The target is a methylated-DNA--protein-cysteine methyltransferase from core chlorophytes, or possibly one domain of it: MTIDRPPTAYEERVYTMCSAIPKGRVTTYGDMAKALSPPSCARAVGQAMRRNPFAPKVPCHRVVASDLKLGGFKGSWGTETANVKLKRQMLLEEGVEIEGDLIGRHCVVRAGELQRLVAGKK

The starting binder is an antibody Fv, numbered sequentially along each chain: VH: EVQLVQSGAEVKKPGSSVKVSCKASGYTFTNYPIHWVRQAPGQGLEWIGYIIPRLGITKYAQKFQGRVTLTSDKSTSTAYMELSSLRSEDTAVYYCAREILGLRAFDVWGQGTTVTVSS VL: DIQMTQSPSSLSASVGDRVTITCRASEHINYFLSWYQQKPGKVPKLLIYNADNLAEGVPSRFSGSGSGTDFTLTISSLQPEDVATYYCQHNSVDTSTFGQGTRLEIK

Predicted complex (target, then binder):
Amino acid sequence: MTIDRPPTAYEERVYTMCSAIPKGRVTTYGDMAKALSPPSCARAVGQAMRRNPFAPKVPCHRVVASDLKLGGFKGSWGTETANVKLKRQMLLEEGVEIEGDLIGRHCVVRAGELQRLVAGKK
Amino acid sequence: EVQLVQSGAEVKKPGSSVKVSCKASGYTFTNYPIHWVRQAPGQGLEWIGYIIPRLGITKYAQKFQGRVTLTSDKSTSTAYMELSSLRSEDTAVYYCAREILGLRAFDVWGQGTTVTVSS
Amino acid sequence: DIQMTQSPSSLSASVGDRVTITCRASEHINYFLSWYQQKPGKVPKLLIYNADNLAEGVPSRFSGSGSGTDFTLTISSLQPEDVATYYCQHNSVDTSTFGQGTRLEIK
Repeated sequence: MTIDRPPTAYEERVYTMCSAIPKGRVTTYGDMAKALSPPSCARAVGQAMRRNPFAPKVPCHRVVASDLKLGGFKGSWGTETANVKLKRQMLLEEGVEIEGDLIGRHCVVRAGELQRLVAGKK
Repeated sequence: EVQLVQSGAEVKKPGSSVKVSCKASGYTFTNYPIHWVRQAPGQGLEWIGYIIPRLGITKYAQKFQGRVTLTSDKSTSTAYMELSSLRSEDTAVYYCAREILGLRAFDVWGQGTTVTVSS
Repeated sequence: DIQMTQSPSSLSASVGDRVTITCRASEHINYFLSWYQQKPGKVPKLLIYNADNLAEGVPSRFSGSGSGTDFTLTISSLQPEDVATYYCQHNSVDTSTFGQGTRLEIK
């Protein structure tokens, strides 16, 4: 998923926030959107994640839908079985609790905590 | 051709700091993480940390947290490693290396910079 | 942090021998492991990535295997130019860890 153009300023803010998500944790597109300054929407965050040229160092695999299921946006999911399997493997390596395709609620970083993590990273 | 060219050897006194440079050419510098790895004489490879130049995002090995700072200058395609409060056990060859993200591996290495810490 | 332990620490083998070096991770790392070769006086060179994929330009006598915690680098028929120290590496989002190295000599 390599994009030839450099990231936009918005995309860089999303990627910086994504990098604050700790090992063993996930957040949702909606929580990221709420945590951004200025706030955004889940769809825009998802589009930025889909274009992420720094995966996995910018860990887009740590971002999931609000229902806490493994998956991506619909557009990427045309080939999604292999992508979801890799995402699952990466999250399991990191210690995220997954039962079936459902992420454990204890692993979720909500918008407020995410904002504090970003501020602490400087 | 992809290259990482590092700054020259350094001799330092204990308690001082060293800043090693790593100039990249032949690729889009800002798109790839740059890692730093050191190797003390007769010893193995030891990972120090990485930087993603476009975003300024860094990660450090716990052993070096608080003593190492990784930076980069996008305009000159140069990454820097600064190590402070030097001790004799910091004597080593310091390498920079480029990661290819899909491989999770370091495909291009700088030539190394010898840092000697002595009284 | 994850520890990577190689065995043996050193070995001597004859030209033509099959050589096996192992690497054990202290935690399950799936297949996210690389192998590097460092010849005397040279910088490290990538041999294997993702446990079993040969890097470009690496001779086919090198192969990798394993998953989870136990990994193996194999040289099917040792050549004189294979004298080097070999390192395994786990590389993740948050950290990277090298094994302590395995020194290989010709006897």

The heavy chain meets the target around Pro6, Pro7, Glu12, Tyr15 and Phe54. The light chain meets a helix bearing Leu86, Gln89, Met90 and Glu93, and both chains reach the target's Lys57. All structures and binding outcomes here are computed, not measured.

## Neighbours in CDR-H2

Does heavy p.Arg54Leu/p.Leu55Ile send predicted binding up, down or nowhere? Sharply down. Heavy Arg54 lies against the target's Pro6, Pro7 and Phe54, and heavy Leu55 against Glu12, Tyr15 and Phe54. The candidate has no reliable pose, and neither swap can be blamed alone.

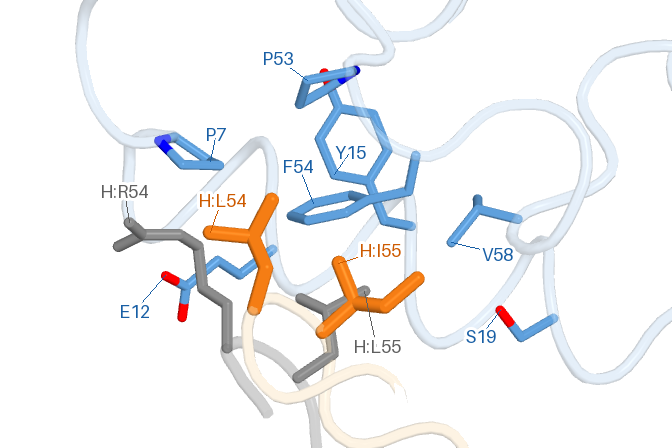
Heavy p.Arg54Leu/p.Leu55Ile is overlaid on the earlier pose near target Pro7, Glu12, Tyr15 and Phe54, with old side chains gray, new ones orange and target residues blue. Only one of the repeated predictions is pictured each time, with dashes for its possible hydrogen bonds; some don't hold up in repeat predictions, and the text doesn't count them.

## A ring at heavy 55

Suppose we introduce heavy p.Leu55Tyr: is binding predicted to drop? Yes, steeply, and no convincing pose remains. Leucine's place among the target's Glu12, Tyr15 and Phe54 may be too tight for a rigid ring.

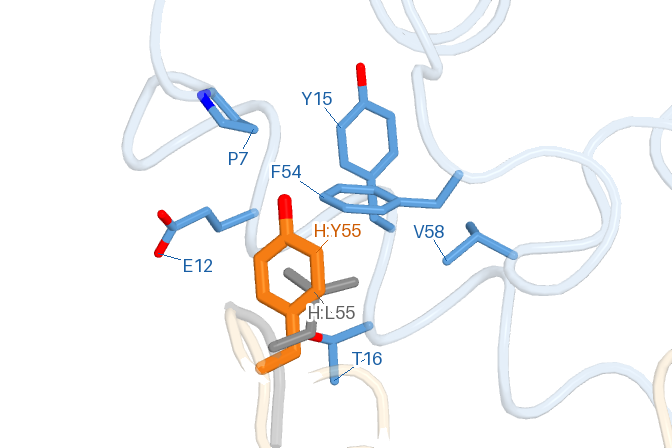
Heavy p.Leu55Tyr is shown near target Glu12, Tyr15 and Phe54.

## An acid at heavy 50

Does heavy p.Tyr50Asp leave modelled binding better or worse? Worse. Tyrosine rests against the target's Lys57. Aspartate offers the opposite charge to lysine, but the pose becomes uncertain, suggesting that the ring's surface matters more.

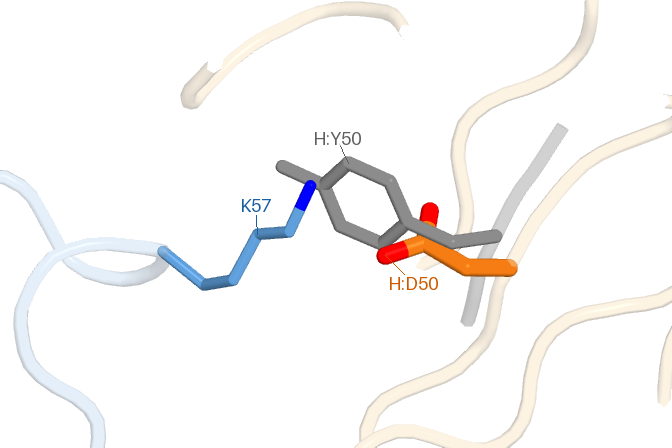
Heavy p.Tyr50Asp is shown beside target Lys57.

## Another base at heavy 54

Which is predicted to bind more strongly, heavy p.Arg54Lys or the working design? The working design. Lysine forms a salt bridge with the target's Glu12 and keeps Phe54, but releases Pro6 and Pro7. Arginine's broad, flat tip probably covers this surface better.

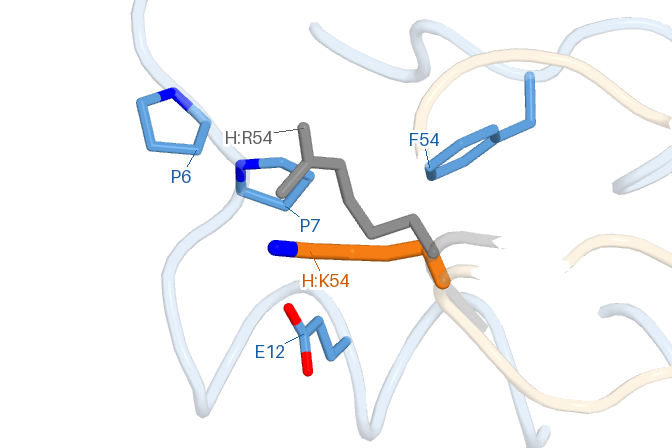
Heavy p.Arg54Lys is shown with target Pro6, Pro7, Glu12 and Phe54.

## Across the light chain

What should we expect from light p.Asn30Ile/p.Asp94Gly? Probably improved binding, and this becomes the working design. Light 30 trades a hydrogen bond to the target's Gln89 backbone for packing against Gln89, Met90 and Glu93. Glycine gives up aspartate's salt bridge to target Arg62, but also ends a likely repulsion from Glu94. Elsewhere, heavy Arg54 gains a salt bridge to Glu12. Either swap could contribute.

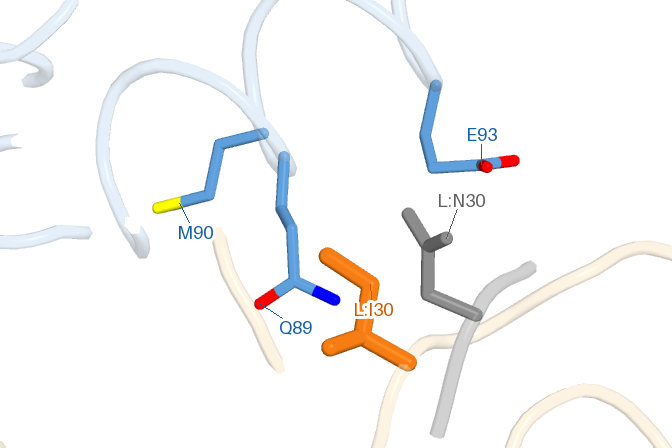
Light p.Asn30Ile is shown against target Gln89, Met90 and Glu93.

## A base in CDR-H1

What does heavy p.Asn31Lys do to predicted affinity? It lowers it greatly. Asparagine sits against the target's Ile3, whereas lysine yields no trustworthy pose. A long, charged side chain may fit poorly there.

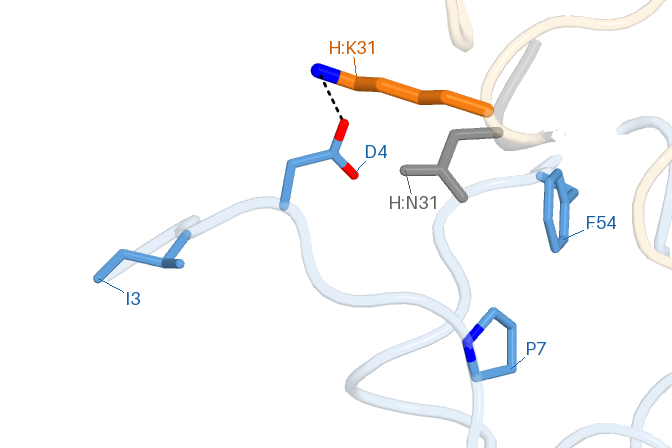
Heavy p.Asn31Lys is shown near target Ile3, Asp4, Pro7 and Phe54.

## Trimming heavy 105

Up, down or flat: where does heavy p.Ala105Gly take computed binding? Up, so we keep it. Neither residue makes steady contact with the target. Heavy Leu103 now meets target Pro56, while heavy Leu101 leaves Phe54, so glycine may act indirectly by letting CDR-H3 settle differently.

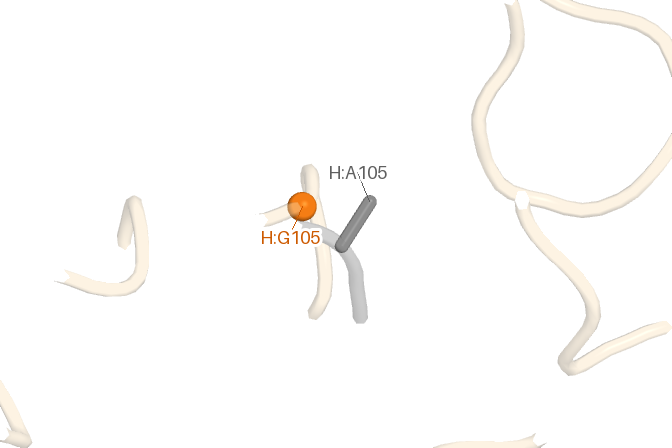
Heavy p.Ala105Gly is shown with no target residue close enough to draw.

## Two methionines

Assume light p.Phe32Met/p.Ser92Met: should predicted binding fall? Yes, it falls. Light Phe32 packs against the target's Met90, while its replacement only grazes Leu86. Light Met92 reaches Met90 and preserves the backbone hydrogen bond to Lys57. That may not make up for the lost ring, though the swaps are not separated.

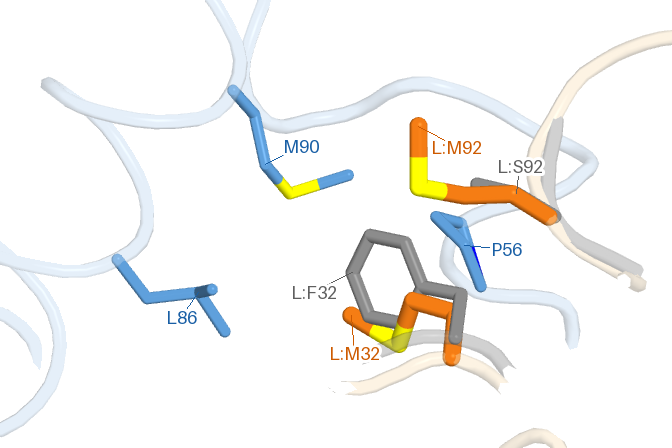
Light p.Phe32Met/p.Ser92Met is shown with target Pro56, Leu86 and Met90.

## Shortening heavy 57

Is heavy p.Ile57Val predicted to bind better or worse than the working design? About equally, so isoleucine stays. Both side chains touch the target's Ser19, apparently with little need for the extra carbon.

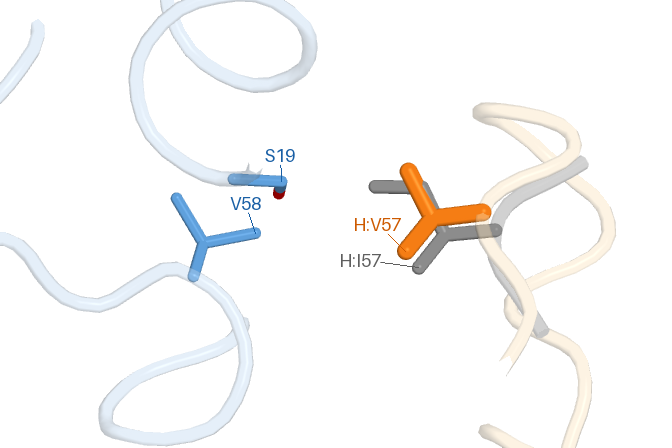
Heavy p.Ile57Val is shown near target Ser19 and Val58.

## Light 32 and 93

How does light p.Phe32Gln/p.Val93Ile rank against the working design? The working design is expected to bind more strongly. Glutamine loses the ring's contact with target Met90, while isoleucine keeps Pro56 and adds Lys57. Light Tyr31 shifts from Leu86 toward Met90 and Glu94. Losing phenylalanine is again a plausible cost, but again it has a companion swap.

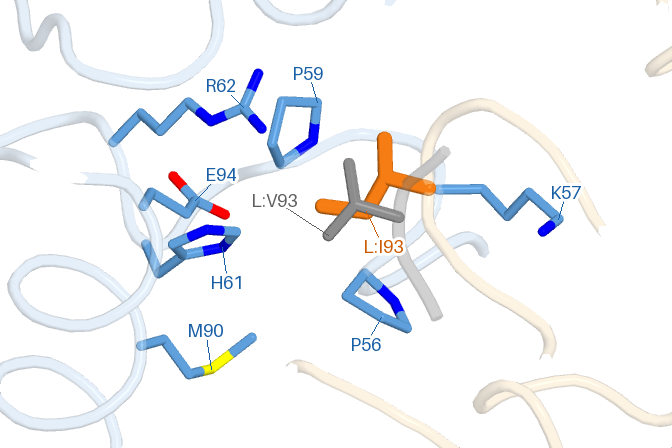
Light p.Val93Ile is shown near target Pro56, Lys57 and Met90.

## A hydroxyl at light 30

What is the expected outcome of light p.Ile30Thr? Probably much weaker binding. Isoleucine now spans the target's Leu86, Gln89, Met90 and Glu93. Smaller, more polar threonine keeps only Gln89 and Glu93. The lost partners are the hydrophobic ones, suggesting that nonpolar packing matters here.

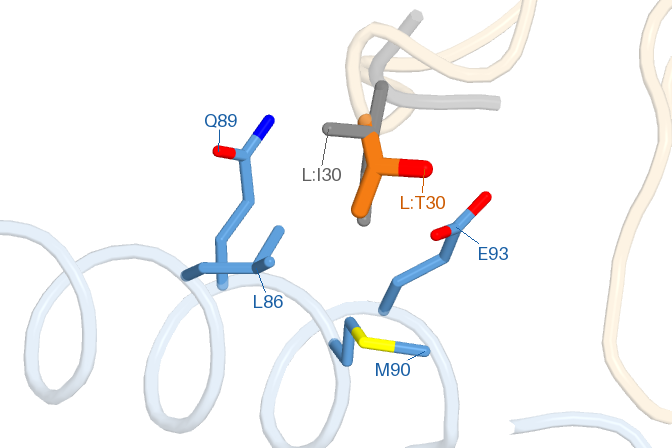
Light p.Ile30Thr is shown against target Leu86, Gln89, Met90 and Glu93.

## An acid in CDR-H3

What happens to modelled affinity with heavy p.Gly102Asp? It rises, and the swap joins the working design. Glycine only brushes the target's Ala55, and aspartate brushes Met1 as well. Such faint contacts do not explain the gain.

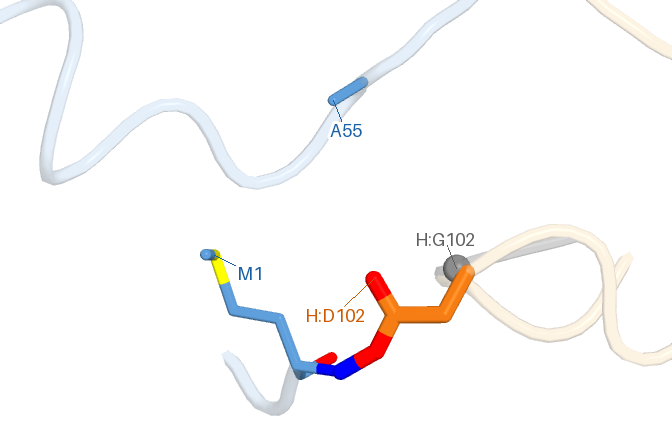
Heavy p.Gly102Asp is shown near target Met1 and Ala55.

## Lengthening light 93

Does light p.Val93Leu move predicted binding up, move it down or leave it flat? Far down. Leucine keeps valine's contact with target Pro56 and adds Met90, but light Ile30 loses Glu93. The larger side chain may nudge the light chain out of position.

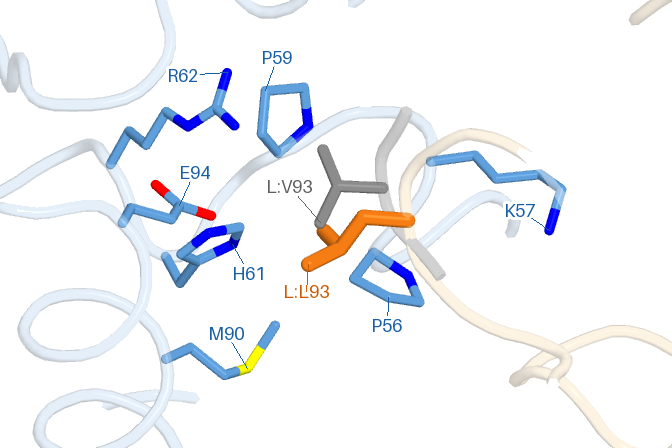
Light p.Val93Leu is shown near target Pro56, Lys57 and Met90.

## One swap in each chain

If we combine heavy p.Asn31Asp with light p.Ile30Val, is binding predicted to drop? Yes, severely. Heavy 31 leaves the target's Ile3 and barely reaches Pro56. Light 30 abandons its helix patch for target Val118. The binder appears to dock differently, and either swap could be responsible.

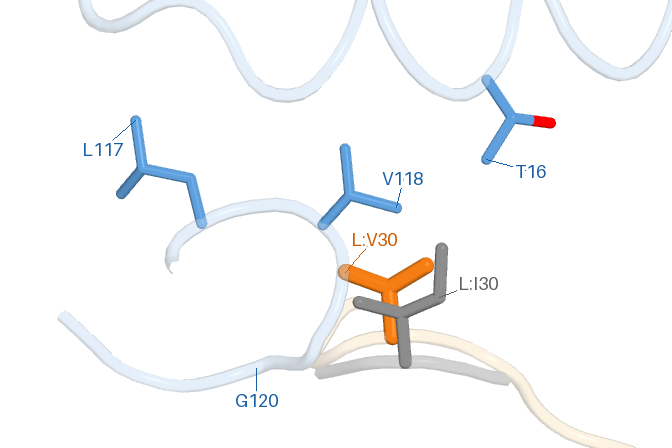
Light p.Ile30Val is shown near target Leu117 and Val118, with the old binder overlaid on the new pose.

## Heavy 54 and 102

Is computed binding better or worse with heavy p.Arg54Lys/p.Asp102Ala? Worse. Lysine retains the Glu12 salt bridge and Pro7 but loses the target's Pro6 and Phe54. Alanine merely skims Ala55, and heavy Ile57 leaves Ser19. This fits the earlier lysine result, although removing aspartate may also cost something.

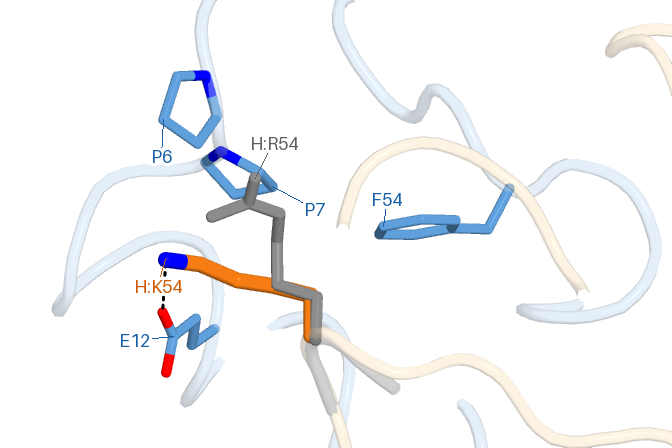
Heavy p.Arg54Lys is shown with target Pro6, Pro7, Glu12 and Phe54.

## Reshaping heavy 57

Which looks stronger in the predictions, heavy p.Ile57Leu or the working design? Neither, so isoleucine stays. Leucine also rests on the target's Ser19, suggesting that this spot accepts several aliphatic shapes.

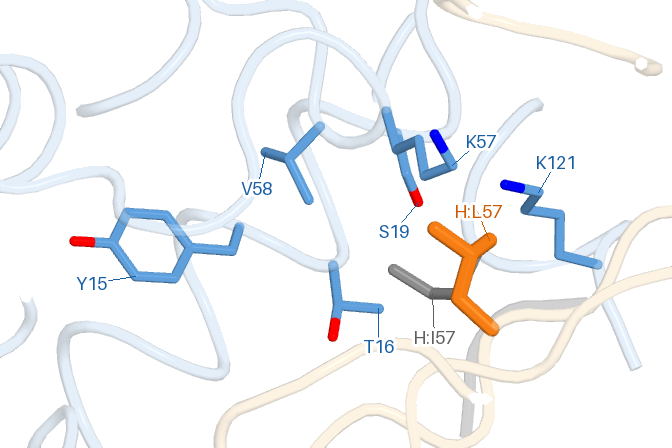
Heavy p.Ile57Leu is shown near target Tyr15, Thr16 and Ser19.

## What the target wants

The best design carries heavy p.Gly102Asp/p.Ala105Gly and light p.Asn30Ile/p.Asp94Gly, and is predicted to bind far better than the start: VH: EVQLVQSGAEVKKPGSSVKVSCKASGYTFTNYPIHWVRQAPGQGLEWIGYIIPRLGITKYAQKFQGRVTLTSDKSTSTAYMELSSLRSEDTAVYYCAREILDLRGFDVWGQGTTVTVSS VL: DIQMTQSPSSLSASVGDRVTITCRASEHIIYFLSWYQQKPGKVPKLLIYNADNLAEGVPSRFSGSGSGTDFTLTISSLQPEDVATYYCQHNSVGTSTFGQGTRLEIK

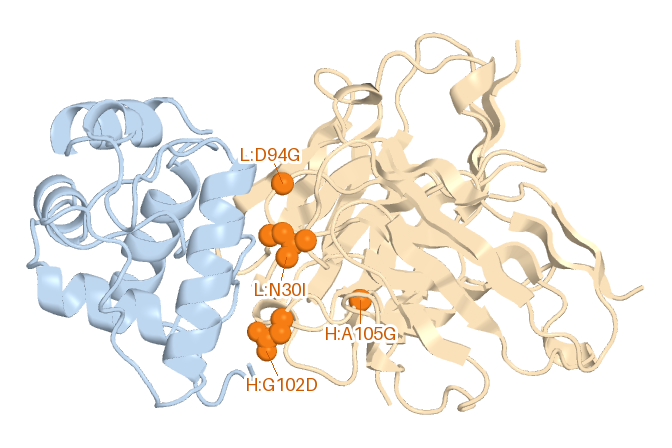
The final complex shows the target in pale blue, the binder in pale orange and the changed side chains as orange spheres.

On the heavy chain, the predictions favor Arg54 across the target's Pro6, Pro7, Glu12 and Phe54, Leu55 against Tyr15, and a small, neutral Asn31 beside Ile3. They also favor heavy Asp102 and Gly105, for reasons less clear. Heavy 57 accepts isoleucine, valine or leucine.

The target's Lys57 is held by the ring of heavy Tyr50, a salt bridge from heavy Glu99, and hydrogen bonds from light Asn91 and Ser92. On the light chain, the predictions favor hydrophobic Ile30 against Leu86 and Met90, probably aromatic Phe32 beside it, and compact Val93 on Pro56. Light Gly94 is supported only together with Ile30.

They argue against extra bulk at heavy 55 or light 93, lysine at heavy 31 or 54, aspartate at heavy 50, and a small polar side chain at light 30.